# Nanobody mutants against a *Didymodactylos carnosus* tetratricopeptide repeat protein

Target sequence: MGELDKAEKYYKRLLSELTVGDSGIADCYIGLGLVHRDKGEYDLALMNYEKALKIELKALPPDHPLLASTYSNIGLLHEATRTWQSALEYHSKAAEIRRKSLPTTHPQLVTTENDIRRVKAQLK

Starting nanobody (both chains numbered sequentially): QVQLQESGGGSVQAGGSLTLSCAASGYIIILFATGWFRQAPGKENEGVAAINLIDGSTTYADSVKGRFTISRDNAKDTVYLRMNSLKPEDTAIYYCASSTGFGFFGGPFQYWGQGTQVTVSS

Predicted complex (target, then binder):
Amino acid sequence: MGELDKAEKYYKRLLSELTVGDSGIADCYIGLGLVHRDKGEYDLALMNYEKALKIELKALPPDHPLLASTYSNIGLLHEATRTWQSALEYHSKAAEIRRKSLPTTHPQLVTTENDIRRVKAQLK
Amino acid sequence: QVQLQESGGGSVQAGGSLTLSCAASGYIIILFATGWFRQAPGKENEGVAAINLIDGSTTYADSVKGRFTISRDNAKDTVYLRMNSLKPEDTAIYYCASSTGFGFFGGPFQYWGQGTQVTVSS
Repeated sequence: MGELDKAEKYYKRLLSELTVGDSGIADCYIGLGLVHRDKGEYDLALMNYEKALKIELKALPPDHPLLASTYSNIGLLHEATRTWQSALEYHSKAAEIRRKSLPTTHPQLVTTENDIRRVKAQLK
Repeated sequence: QVQLQESGGGSVQAGGSLTLSCAASGYIIILFATGWFRQAPGKENEGVAAINLIDGSTTYADSVKGRFTISRDNAKDTVYLRMNSLKPEDTAIYYCASSTGFGFFGGPFQYWGQGTQVTVSS
């Protein structure tokens, strides 16, 4: 059994043990999204990230750092599927949050700005 | 919410040692990897070291192999970076970050600390 299959089973087990309203539910969906992305199953990865995003948008303020991370993950999936305009939209959402809260040298902000530059180059 | 707090930064002369700590709190059962990244003035961000919290395997940047050691203390939910034989080029803000994915798949880390300054004088 591969490590990705073990991770998938683990997150599904945790998810089955959590109750409605538990803050860990979104984290489990993020974990499943990463597992499916690494398996190359991009539609499933996006489905899981969107479930996490729905929970996060209801539970967190709109400038919360976890939202920026989820937006960035979705942007990267759109790059992998070559849906460049959507990739730009999600990376821009991540950058909007990160520019307000992080120094310009912070690794997360630097990465997001590089992602935007890369995606804009594809749209030209 | 998972939160990460770095500590242990400071100033040291070249050849010295420091140990950084990354304490995790919140729903940490979902964390599968913790890594250290650094940002030096005028340089791109660099991954330094990482540990898989499930199997204990480690990865190091070539620039720090043999000098830095990443380890963990499960009882305190803490990951350490022991930095020996420090050089002026190791001067940077060091950030810990954690991921909900297995190992390092090159994917994004979801949880980040605020950073701790390490300064190595010649």

All structures and effects below come from computational prediction and may not correspond to real binding.

## CDR1 and the target's N-terminal helix

The first mutant, pairing Ile29→Arg in CDR1 with Phe102→Tyr in CDR3, was predicted to be beneficial. Arg29 kept isoleucine's backbone hydrogen bond to target Tyr10 and its packing on Leu14, and added a salt bridge to Glu17. Tyr102 still touched target Ala7 but no longer Glu3. The salt bridge was the likelier source of the gain, although neither edit was tested alone. This mutant became the reference, the best design so far and the basis for further edits.

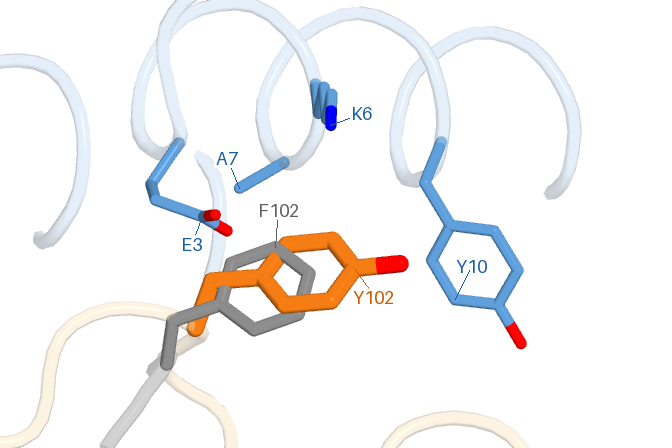
Phe102→Tyr beside target Glu3, Lys6, Ala7 and Tyr10, with the old side chain gray, the new one orange and target residues blue. The close-ups each come from a single predicted structure, whose polar contacts are dashed; only those that persist from model to model count as bonds in the text.

Phe32→Gln in CDR1 was predicted to be neutral and was not kept. Glutamine lost the ring's contact with target Tyr10 but still lay against Tyr11 and hydrogen-bonded to it, so polar contact may have offset lost packing.

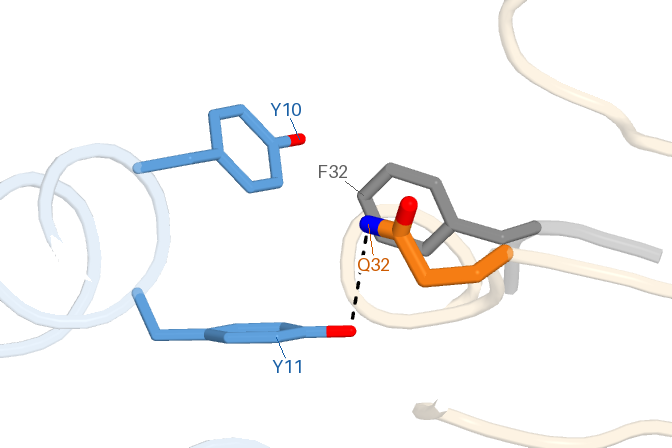
Phe32→Gln with target Tyr10 and Tyr11.

Ile30→Arg, also in CDR1, was predicted to be strongly deleterious. Isoleucine had nestled against target Tyr11 and Asp27, whereas the mutant could not be placed reliably. Despite the nearby acid, the site probably lacked room for a long, charged side chain.

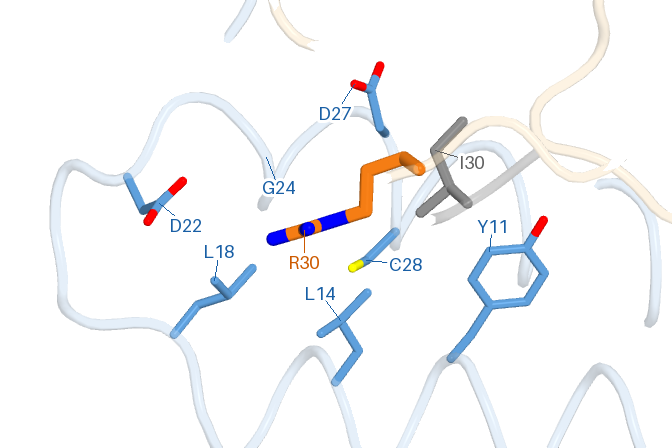
Ile30→Arg among target Tyr11, Leu14, Gly24, Asp27 and Cys28.

For Arg29→Phe, the predicted effect was deleterious. Phenylalanine could not replace the salt bridge to target Glu17, and the binding mode became uncertain. Since isoleucine had been accommodated here, the rigid ring may also have fitted poorly.

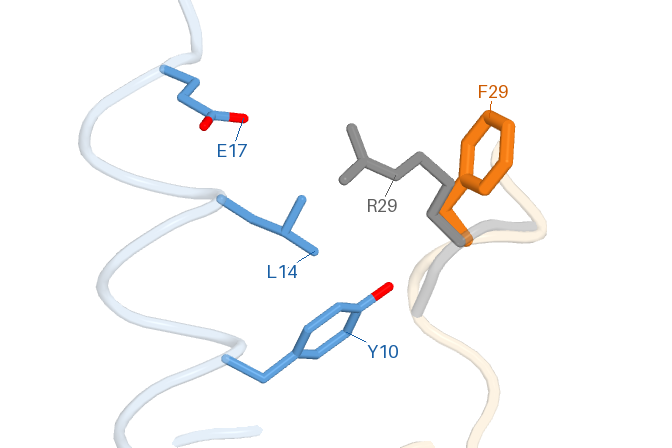
Arg29→Phe with target Tyr10, Leu14 and Glu17.

Tyr27→Phe in CDR1 was predicted to be neutral, leaving the reference unchanged. Both rings rested on target Leu14, Leu18 and Gly24, a nonpolar patch where the hydroxyl apparently added little.

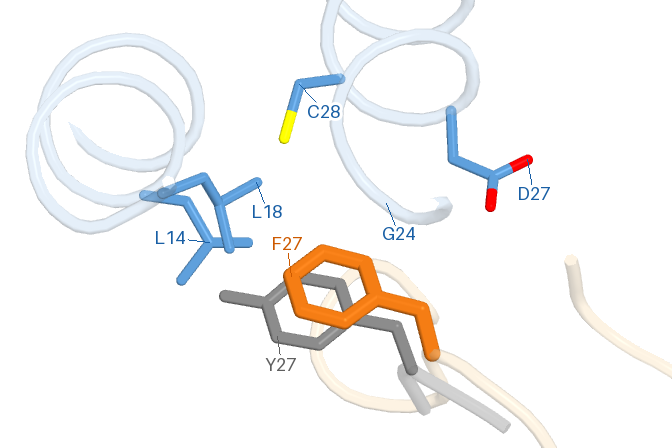
Tyr27→Phe near target Leu14, Leu18 and Gly24.

## CDR3 residues 100–103 and the CDR1 aromatics

A mutant combining Arg29→Ile, Thr100→Tyr, Gly101→Glu and Tyr102→Ile was predicted to be strongly deleterious. In the reference, Arg29 paired with target Glu17, the Thr100 backbone bonded to Tyr11, Gly101 grazed Tyr11 and Leu34, and Tyr102 touched Ala7. The mutant had no dependable modelled position. Added bulk at 100 or a charge near target Leu34 could have been responsible, but the edits could not be separated.

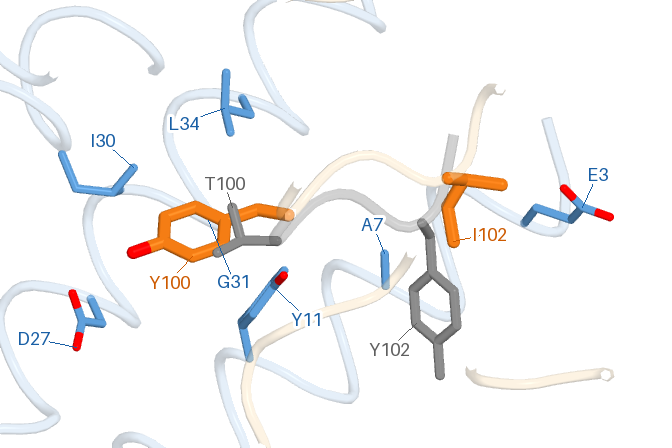
Thr100→Tyr and Tyr102→Ile with target Ala7, Tyr11, Asp27, Ile30 and Leu34.

The prediction for Tyr27→Leu with Thr100→Ser was neutral. Leu27 reached target Gly24 but neither Leu14 nor Leu18. Ser100 preserved the hydrogen bond to target Tyr11, as expected for a backbone interaction, and binder Tyr102 gained one to Glu3. Neither edit was retained.

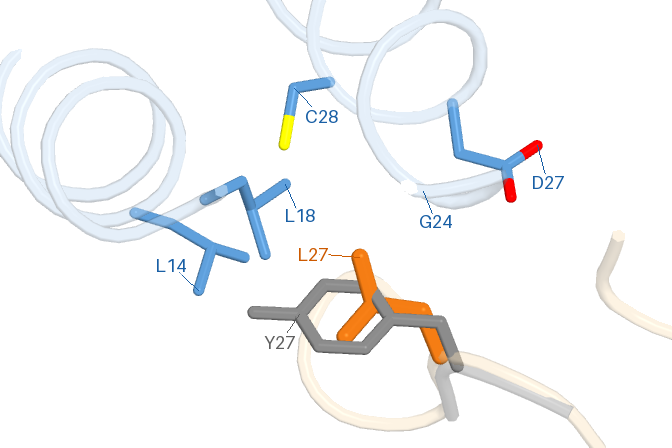
Tyr27→Leu near target Leu14, Leu18 and Gly24.

Tyr27→Leu together with Phe32→Ile was likewise predicted to be neutral and was set aside. Leu27 again touched only target Gly24, while Ile32 stayed on Tyr11 and exchanged Tyr10 for Ala7. Neither position seemed to require a ring.

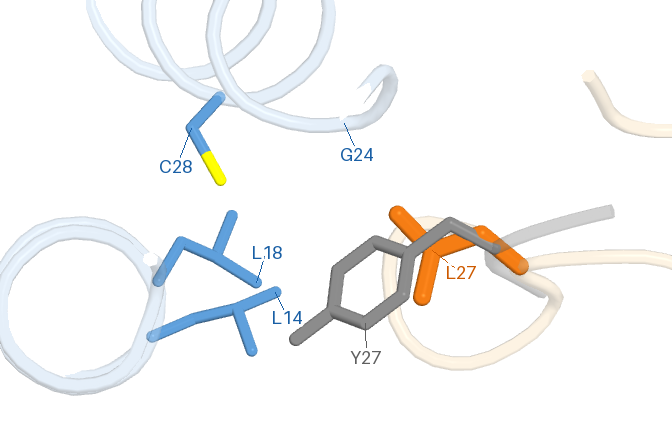
Tyr27→Leu with target Leu14, Leu18, Gly24 and Cys28.

Tyr102→Phe with Gly103→Ser was predicted to be neutral, so the reference stood. Phe102 regained target Glu3 alongside Ala7, and Ser103 made no lasting contact where glycine had brushed Asp38. Tolerance of this reversion supported Arg29 as the source of the first gain.

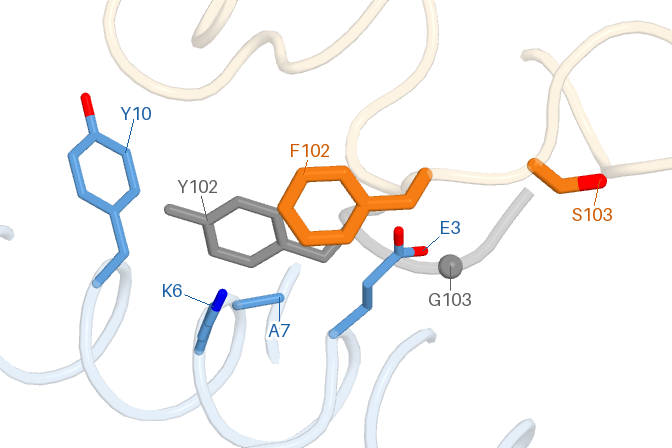
Tyr102→Phe and Gly103→Ser, with target Glu3, Lys6, Ala7 and Tyr10.

## CDR3 and CDR1 around target Asp27

The single CDR3 edit Gln110→Arg was predicted to be strongly beneficial. Glutamine had made a backbone hydrogen bond to target Ser69. Arginine formed salt bridges with target Asp27 and Glu56, hydrogen-bonded to Ser69 and Thr70, and packed against Ile30. Its reach and positive charge appeared well matched to this acidic site. Elsewhere, binder Tyr102 gained contact with target Tyr11 and Phe104 with target Leu4, while Arg29 lost its backbone bond. The mutant became the reference.

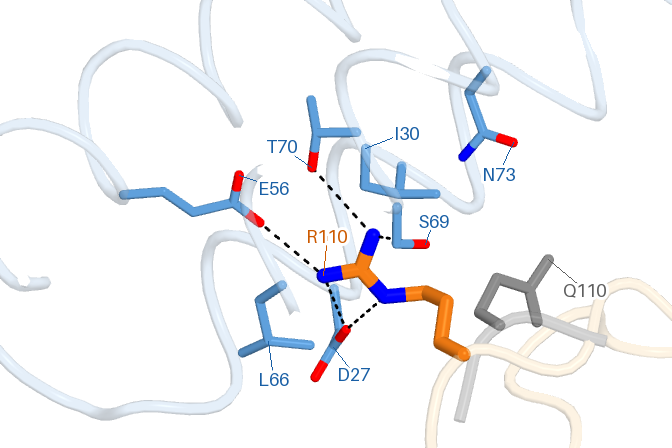
Gln110→Arg among target Asp27, Ile30, Glu56, Ser69 and Thr70.

Together, Ile30→Thr, Thr100→Leu, Gly101→Leu and Phe105→Arg were predicted to be beneficial. Thr30 stayed against target Tyr11 and Asp27 and hydrogen-bonded to both (to Tyr11 through the backbone), giving up isoleucine's contact with Cys28. Leu100 kept its backbone bond and added packing on target Asp27 and Ile30. Leu101 covered target Leu34 and Val35, a hydrophobic surface that glycine had scarcely reached. Arg105 only skimmed target Arg37 and Asp38, where phenylalanine had made no stable contact, and Arg29 recovered its backbone bond. Better packing and polar pairing plausibly shared the credit, and all four edits entered the reference.

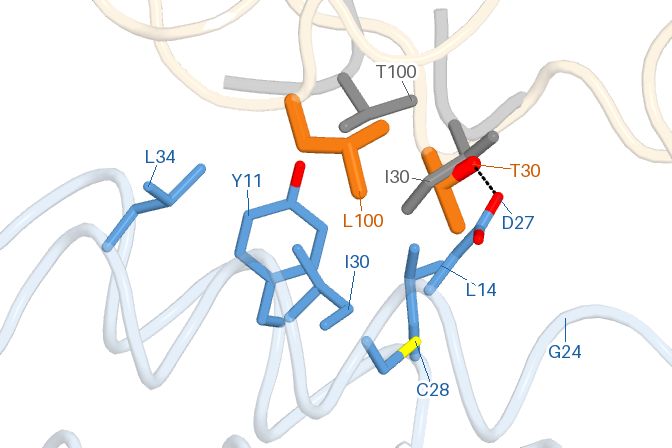
Ile30→Thr and Thr100→Leu with target Tyr11, Asp27, Cys28, Ile30 and Leu34.

The combination of Tyr27→Trp, Arg29→Lys, Leu100→Ile and Arg110→Thr was predicted to be deleterious. Trp27 and Ile100 reproduced their predecessors' contacts. Lys29, although still positive, lost target Glu17 and Leu14 and only grazed Tyr10. Thr110 was left with a backbone bond to target Ser69 in place of its salt bridges. Removal of the two arginines was the most plausible cause.

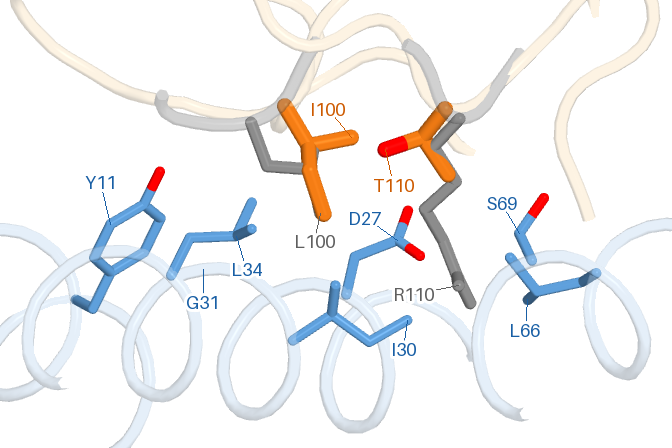
Arg110→Thr and Leu100→Ile with target Tyr11, Asp27, Ile30, Leu66 and Ser69.

A deleterious effect was also predicted for Tyr27→Asp with Arg29→Thr. Asp27 of the binder left target Leu18 and made only glancing contact with Val20, Gly21 and Gly24. Thr29 kept the backbone bond to target Tyr10 but reached neither Leu14 nor Glu17. Either the lost salt bridge or a charge at the nonpolar patch could have accounted for this.

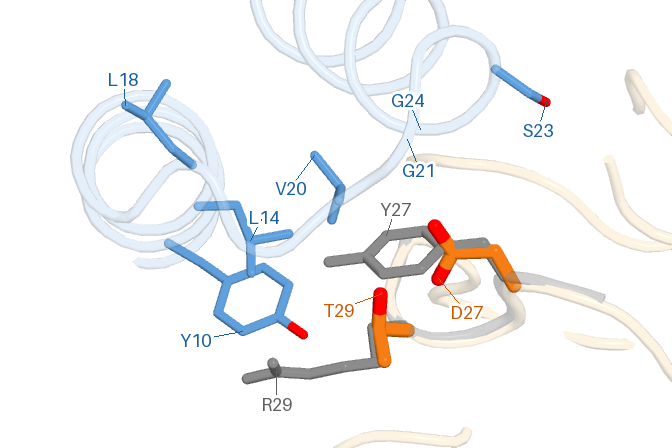
Arg29→Thr and Tyr27→Asp with target Tyr10, Leu14, Leu18, Val20 and Gly24.

Thr30→Val with Leu101→Val was predicted to be deleterious. Val30, similar in size to threonine but lacking its hydroxyl, lost the hydrogen bond to target Asp27 and the packing on Tyr11. The shorter Val101 touched target Leu34 but not Val35. Both losses may have contributed.

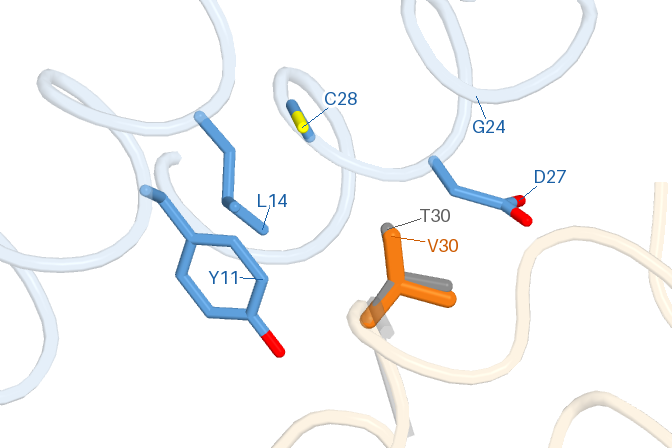
Thr30→Val with target Tyr11, Leu14, Gly24, Asp27 and Cys28.

The mutant carrying Thr30→Tyr and Tyr111→Lys was predicted to be strongly deleterious. Tyr30 abandoned target Tyr11 and Asp27, bonded to Asp22 and lay on Leu14, Leu18 and Gly24, while binder Tyr27 lost its hold on that patch. In CDR3, Lys111 turned tyrosine's hydrogen bond to target Asp27 into a salt bridge and stayed on Leu66. Crowding at position 30 was the likelier problem, consistent with the arginine result there, though the lysine was not tested alone.

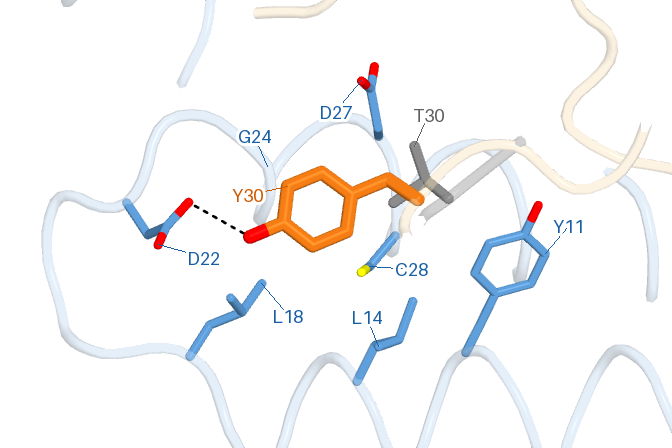
Thr30→Tyr among target Tyr11, Leu14, Leu18, Asp22, Gly24 and Asp27.

## The interface as a whole

The best design carried Ile29→Arg, Ile30→Thr, Thr100→Leu, Gly101→Leu, Phe102→Tyr, Phe105→Arg and Gln110→Arg. Its interface was modelled with confidence, and together the edits were predicted to be strongly beneficial relative to the start.

Final nanobody: QVQLQESGGGSVQAGGSLTLSCAASGYIRTLFATGWFRQAPGKENEGVAAINLIDGSTTYADSVKGRFTISRDNAKDTVYLRMNSLKPEDTAIYYCASSLLYGFRGGPFRYWGQGTQVTVSS

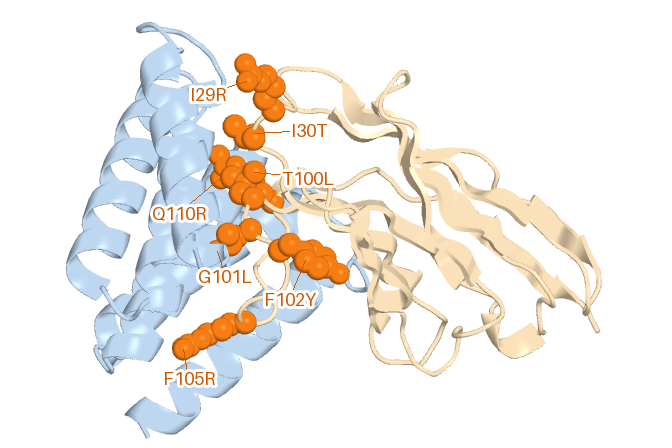
The final complex, with the target pale blue, the binder pale orange and side chains differing from the start as orange spheres.

The predictions favored arginine at two acidic sites: binder position 110, bridging target Asp27 and Glu56, and position 29, reaching Glu17. The evidence was clearest at 110. They also favored a compact residue at 30, with threonine able to bond to target Asp27, and leucines at 100 and 101 against target Ile30, Leu34 and Val35, although these were introduced together. Backbone bonds to target Tyr10 and Tyr11 and binder Tyr111 on Asp27 and Leu66 supported the interface, as did the unedited framework residues Gln39, Asn45, Tyr95 and Trp112 on target residues 105–108.

Binder positions 27, 32 and 102 tolerated several uncharged side chains. The predictions argued against bulk at 30 and against replacing either key arginine, and more tentatively against an acid at 27 or 101 or a shorter side chain at 101.